Side-chain swaps in a minibinder against the ribonuclease P protein component

Target, from an Acidobacteriota bacterium: MPSHRLPPLRRIRRRDEFQHVFDQGRRVHGRYFTLVAAPNGGPSDRLGIVASRKIGGAVTRNRAKRLIREMFRRYTDSSSHPRSSRADIVVIPRAGMTEVAFDELVKDFEGSLGRIVRSSIS

Starting binder, 69 residues: MSDEEAIERFRRLVGPEAGAEFRRRFEERLRNNPDPYRTDLAIFIDVFFEVTRENPNPGADEFLELFID

Co-folded model of the target and the binder:
């Protein structure tokens, strides 16, 4: 059975959805991952993960994805989350991010995402 | 999978012209990358979406599945 907590998390799965984010989105290259995010016009934020086998073997890649999903869930689960717009967010982890303390990952994630949101105001 | 193996699989799935353009852009950006935080993976994926936007091919779906699970 999939996790009972799937409803808070939306996944970007199709190439055309990723393509749109990369065509329309803004990029931030943070310490531990690259974010690419674009407004989606929908009711919720969505997450896509792009990971190379070069970041490690299956265990390491799965750990990276789990950490990224948890950071995303934490970001989207707050009732205090700004409602200005929802975004499709693609995360590209760096090799070695699985060795970093979770609080440091969260700081980098939220800081990077804040830079995208602020830079998209016009 | 090495970068070389990935580029060759891209060429086979998306076509020889797109493959050549992918390799050319990827290698040039690696050489000329000014940002110490932009990784070779981030460059690789940017180039993938640029080339496949300019050269639509259903093989791009299959290639991308290698990265998005």
């Amino acid at each position: 059975m999939p996790s009972h907590r799937l409803p808070p998390l939306r996944r970007i799965r199709r190439r055309d959805e990723f393509q749109h984010v990369f065509d329309q989105g803004r990029r931030v290259h943070g310490r531990y991952f690259t974010l690419v995010a674009a407004p989606n016009g929908g009711p919720s934020d969505r997450l896509g993960i792009v990971a190379s086998r070069k970041i490690g073997g299956a265990v390491t890649r799965n750990r990276a994805k789990r950490l990224i999903r948890e950071m995303f869930r934490r970001y989207t689960d707050s009732s205090s989350h700004p409602r200005s717009s929802r975004a499709d967010i693609v995360v590209i982890p760096r090799a070695g991010m699985t060795e970093v303390a979770f609080d440091e990952l969260v700081k980098d994630f939220e800081g990077s995402l804040g830079r995208i949101v602020r830079s998209s105001i016009s | 999978m090495s970068d070389e193996e990935a580029i060759e699989r891209f060429r086979r799935l998306v076509g020889p012209e797109a493959g050549a353009e992918f390799r050319r852009r990827f290698e040039e950006r690696l050489r000329n990358n000014p940002d110490p935080y932009r990784t070779d993976l981030a460059i690789f994926i940017d180039v993938f979406f640029e080339v496949t936007r300019e050269n639509p091919n259903p093989g791009a779906d299959e290639f991308l599945e290698l990265f998005i699970d």

The site centres on the target's nonpolar F18, F22, V50 and I92, bordered by basic residues such as R15, R27, K54 and K65 and by the acidic D23. The binder covers the centre mainly with its third and fourth helices and meets the border with opposite charges. All structures and outcomes here are model predictions, untested by experiment.

Variant 1. The binder receives Y37S, I45Y and R53H. Its loop residue Y37 lies against target H29, G30 and R31, while in helix 3, I45 covers target F22 and V50 and R53 pairs with target D23. Predicted binding is far weaker, with no reliable placement of the binder. Lost packing, crowding or lost charge could each be responsible.

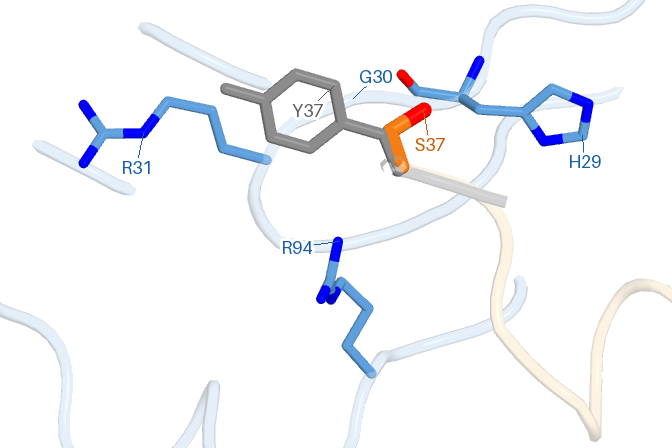
Y37S overlaid on the earlier pose near target H29, G30, R31 and R94, with the old side chain gray, the new one orange and target residues blue. Here and below, any dashes link polar atoms that lie close in one sampled model; the text goes by what most predictions agree on, which may be fewer bonds.

Variant 2. I68M changes a binder tail residue resting on target F18. Predicted binding is weaker than for the start. Methionine still reaches F18, but the salt bridge from binder D69 to target K65 disappears. Branched isoleucine may hold the tail more firmly.

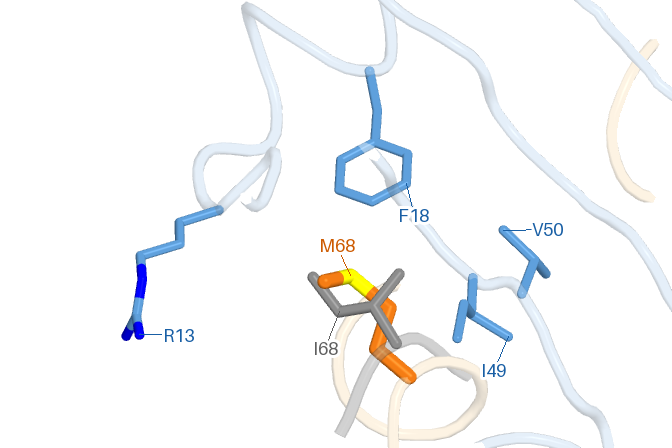
I68M beside target R13, F18, I49 and V50.

Variant 3. D35E, A60D and F67L come together. Binder D35 grazes target H29 from a loop; in helix 4, A60 meets target R15, and F67 touches target S52 and pairs backbones with A51. The result is much weaker predicted binding. E35 has no stable partner, and D60 and L67 make only marginal contact. Losing the backbone pairing is one plausible cause.

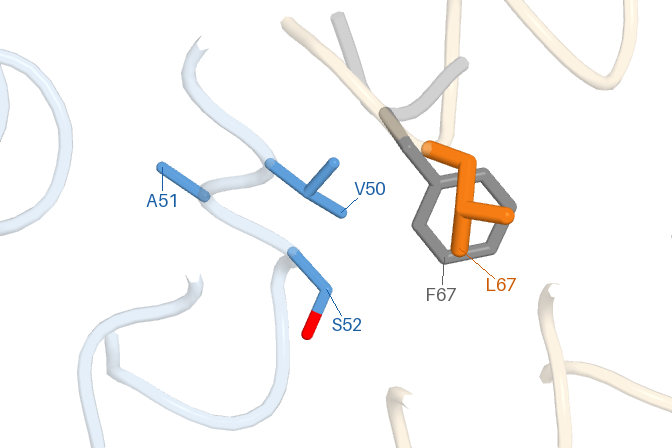
F67L beside target V50, A51 and S52.

Variant 4. I45W, D61W and I68D alter binder residues that contact target F22 and V50, R15, and F18, respectively. Predicted binding is far weaker, and no dependable complex emerges. The swaps add bulk, remove a salt-bridging acid and put charge beside an aromatic ring, any of which might hurt.

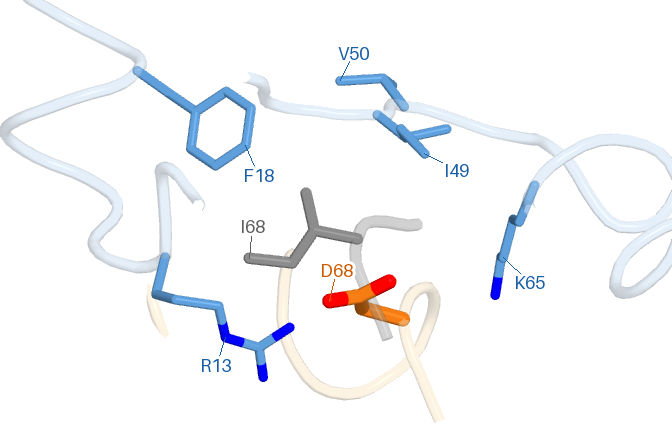
I68D overlaid on the earlier pose near target F18, I49, V50 and K65.

Variant 5. Helix 3 takes D40N and A42F, where D40 forms a salt bridge with target K54 and A42 sits on target T34. Predicted binding is stronger, making this the current lead. N40 hydrogen-bonds to K54, and F42 spreads across target R27, H29, T34 and I92. The gain cannot be assigned to either swap alone.

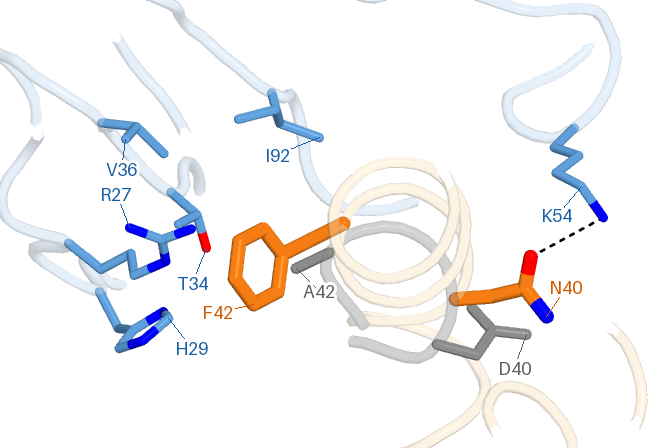
A42F and D40N with target R27, H29, T34, K54 and I92.

Variant 6. D69N neutralizes the binder's last side chain, which pairs with target K65 and R69. Predicted binding is essentially unchanged, and the swap is dropped. N69 hydrogen-bonds to the backbone of target I12 and I49, perhaps offsetting the lost salt bridges.

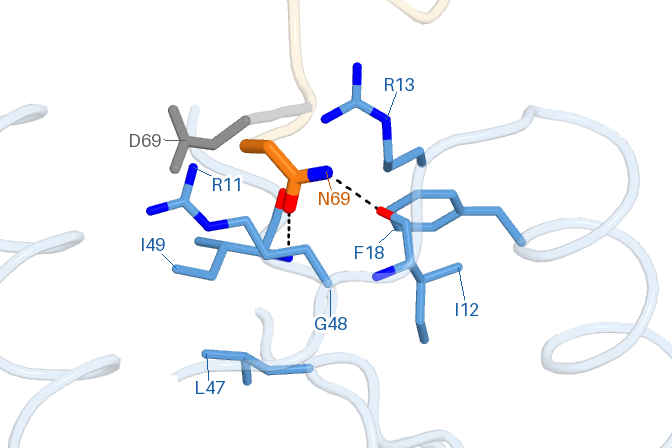
D69N near target R11, I12 and I49.

Variant 7. D3F replaces a helix 1 acid paired with target K54. Predicted binding stays level, so D3 remains. The phenylalanine finds no lasting contact, suggesting that this salt bridge is dispensable.

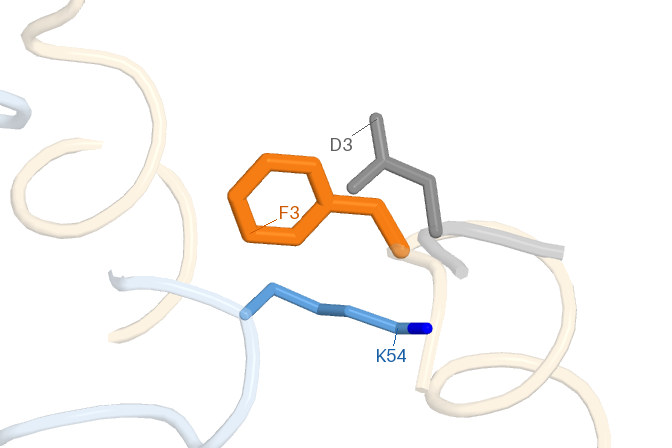
D3F beside target K54.

Variant 8. F44I and R53M affect helix 3, where F44 leans on target K54 and R53 pairs with target D23. This variant has weaker predicted binding than the current lead. I44 loses steady contact, and M53 only brushes target Q19 and D23. Either loss could contribute.

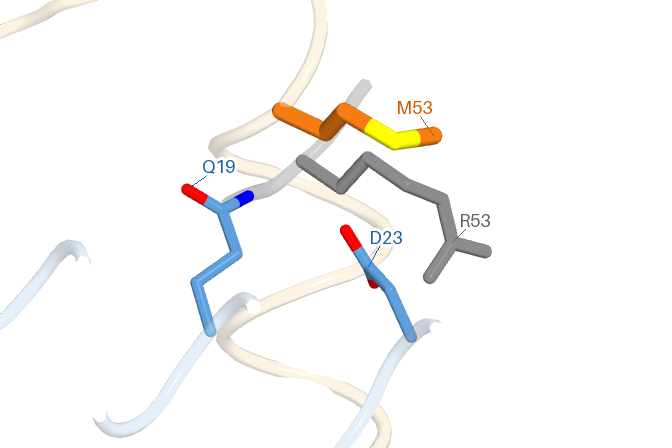
R53M beside target Q19 and D23.

Variant 9. R53N and F67K change the binder's partner for target D23 and its aromatic residue beside target A51 and S52. Predicted binding is much weaker, and the binder's position becomes uncertain. Asparagine cannot form the salt bridge, and lysine may be unwelcome on so basic a surface.

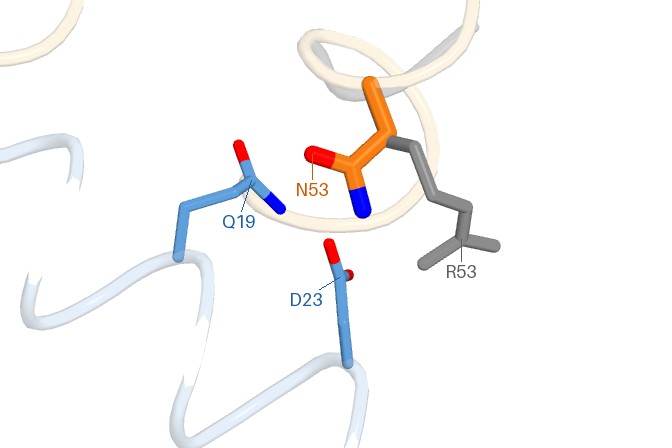
R53N overlaid on the earlier pose near target Q19 and D23.

Variant 10. R53T alone replaces the binder arginine facing target D23. Predicted binding is far weaker. T53 hydrogen-bonds to target Q19, but the D23 salt bridge is gone, as is the one between binder D46 and target R27. Arginine's reach and charge probably help seat helix 3.

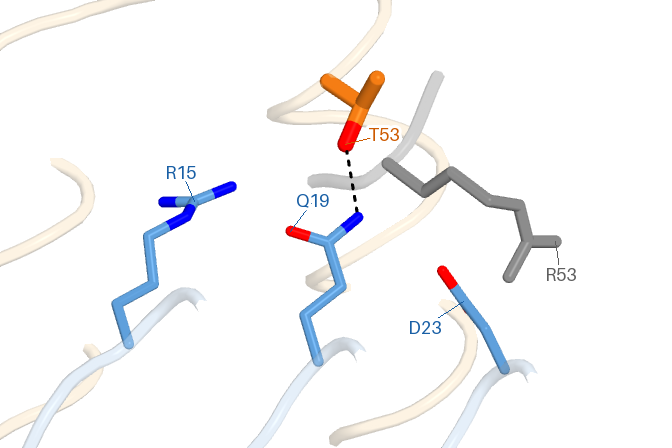
R53T with target R15, Q19 and D23.

Variant 11. L41F enlarges a helix 3 residue touching target V50, I55 and I92. Stronger predicted binding makes this the current lead, with D40N and A42F retained. F41 covers target V50, A51, S52 and I92, and its flat ring likely fits this strand surface better than leucine does.

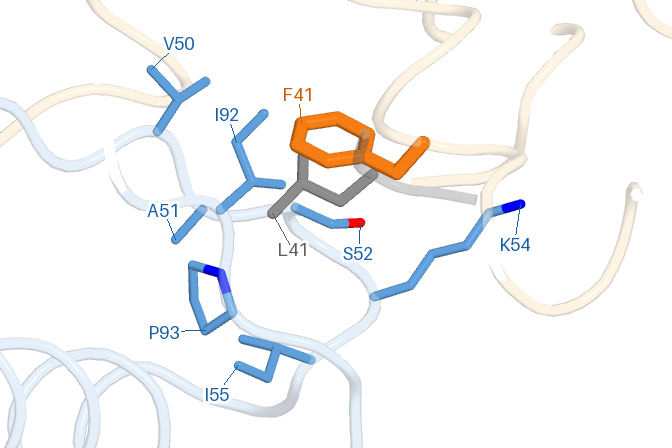
L41F among target V50, A51, S52, I55 and I92.

Variant 12. R38Y accompanies T52A. Binder loop residue R38 skims target H29 and R94, and T52 in helix 3 makes a backbone hydrogen bond to target R15. Predicted binding is about the same, and neither swap is kept. Y38 settles against H29 while A52 only grazes target R15 and Q19, so small effects may cancel.

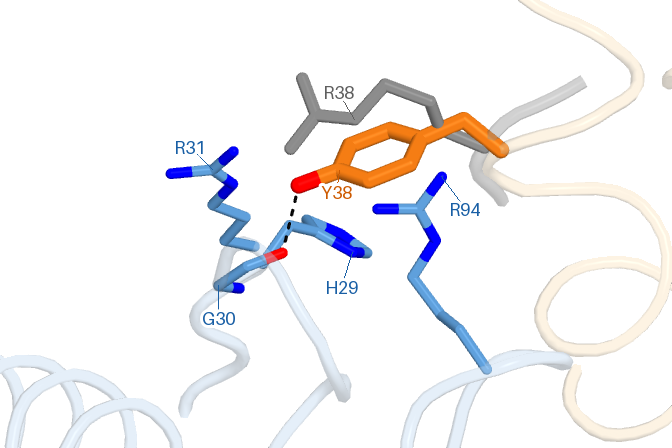
R38Y near target H29, G30, R31 and R94.

Variant 13. F41W and F48I replace two helix 3 rings, the first lying on target V50, A51, S52 and I92 and the second on target R15. Predicted binding becomes weaker. W41 keeps those contacts and adds a hydrogen bond to the V50 backbone, whereas I48 loses R15. That loss or tryptophan's bulk may outweigh the new bond.

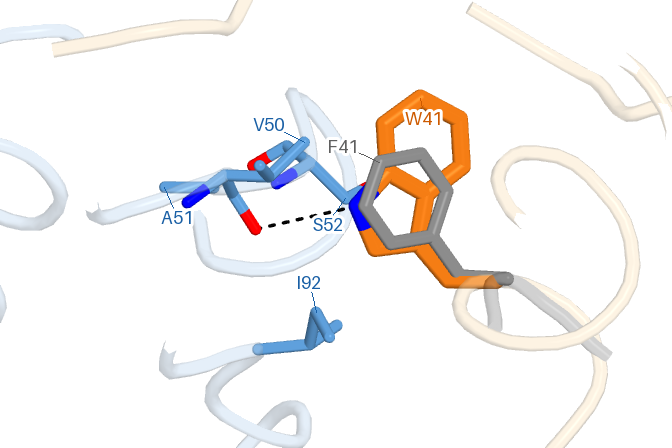
F41W against target V50, A51, S52 and I92.

Variant 14. F67A trims a binder residue that now rests on target A51 and R53 and pairs backbones with A51. Predicted binding is far weaker, with no trustworthy bound arrangement. Alanine has the same backbone groups, so the ring probably holds this segment in place for pairing.

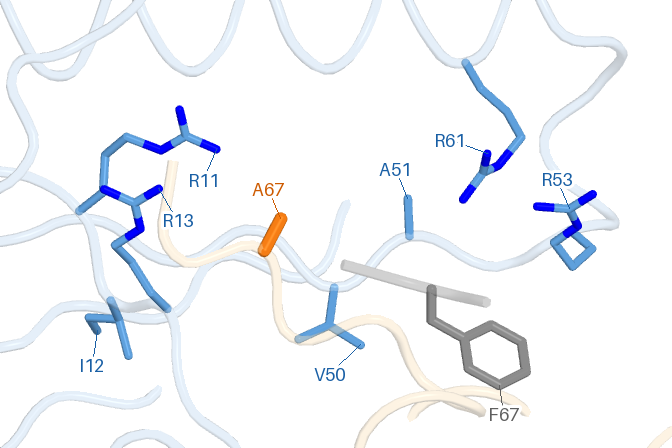
F67A overlaid on the earlier pose near target V50, A51, R53 and R61.

Variant 15. R38Y is tried alone, at the loop arginine that lightly touches target H29 and R94. Predicted binding holds steady, and the current lead stays. Y38 merely brushes R94, apparently exchanging one marginal contact for another.

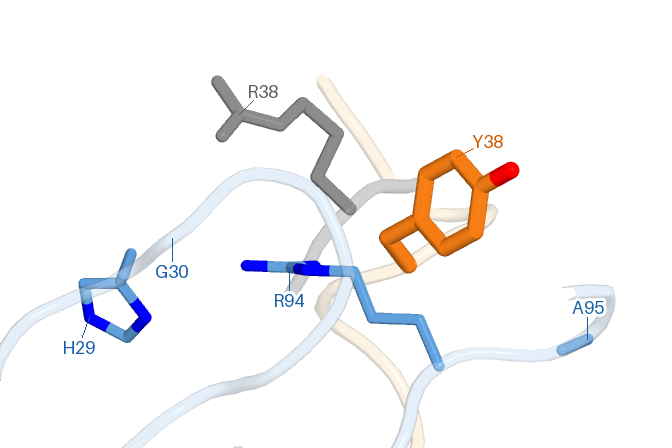
R38Y near target H29, G30, R94 and A95.

Variant 16. R38Y is combined with T39S and F42A. Binder R38 skims target H29 and R94, T39 grazes R94, and F42 spans target R27, H29, T34 and I92. Predicted binding is stronger, and all three swaps enter the current lead. Y38 lies on H29, S39 still grazes R94, A42 touches only T34, and binder I45 gains I92. Since R38Y alone is neutral, the gain seems to need at least one other swap; alanine may leave its neighbours room to settle.

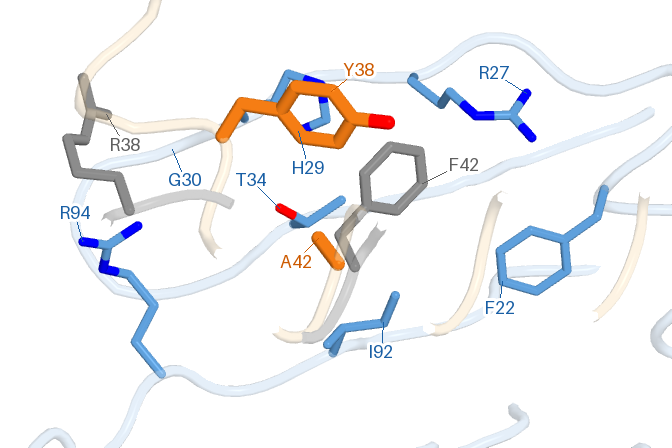
F42A and R38Y with target R27, H29, T34, I92 and R94.

Variant 17. F41D and A60D place acids where the binder covers target V50, A51, S52 and I92 and where it brushes target R15. Predicted binding is much weaker. D60 contacts R15, while D41 bonds to target S52 and K54 but gives up the nonpolar packing, which polar contacts probably cannot replace.

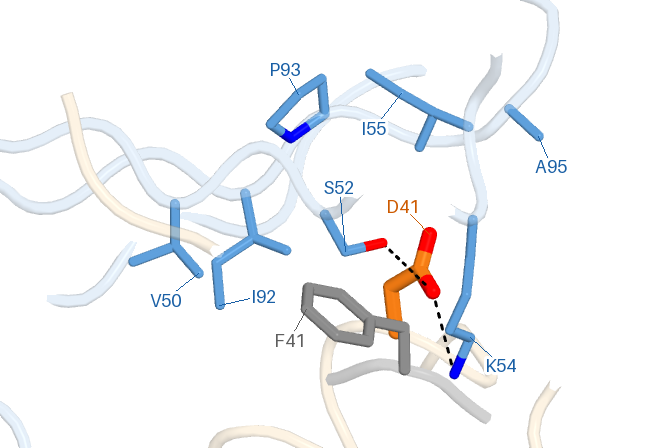
F41D near target V50, S52, K54 and I92.

The best design overall is variant 16, with far stronger predicted binding than the start. It carries R38Y, T39S, D40N and L41F, with position 42 back to alanine.

Final binder: MSDEEAIERFRRLVGPEAGAEFRRRFEERLRNNPDPYYSNFAIFIDVFFEVTRENPNPGADEFLELFID

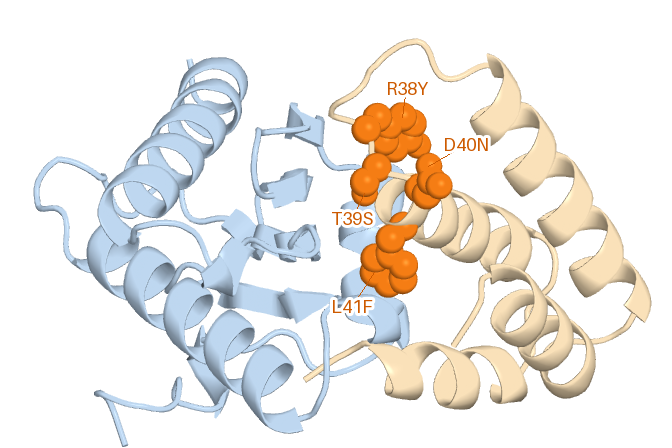
The final complex, with the target pale blue, the binder pale orange and side chains that differ from the start as orange spheres.

The predictions favor phenylalanine at binder positions 41 and 67, against the target strand around A51, arginine at 53 opposite target D23, and isoleucine over methionine at 68 on target F18. Single swaps support each preference. Binder I45, F49 and L64 complete the modelled nonpolar core, Y37 lies along target H29 to R31, and D46 and D61 pair with target R27 and R15, although none of these is tested alone.

Binder positions 3, 38 and 69 tolerate the swaps tried, and alanine suffices at 42 alongside Y38 and S39, so more contact is not always better. The predictions argue against shrinking binder F67 or replacing binder R53 and, less directly, against charged side chains at 41, 67 or 68. Despite the target's many basic residues, they favor keeping acids at the border and the centre nonpolar.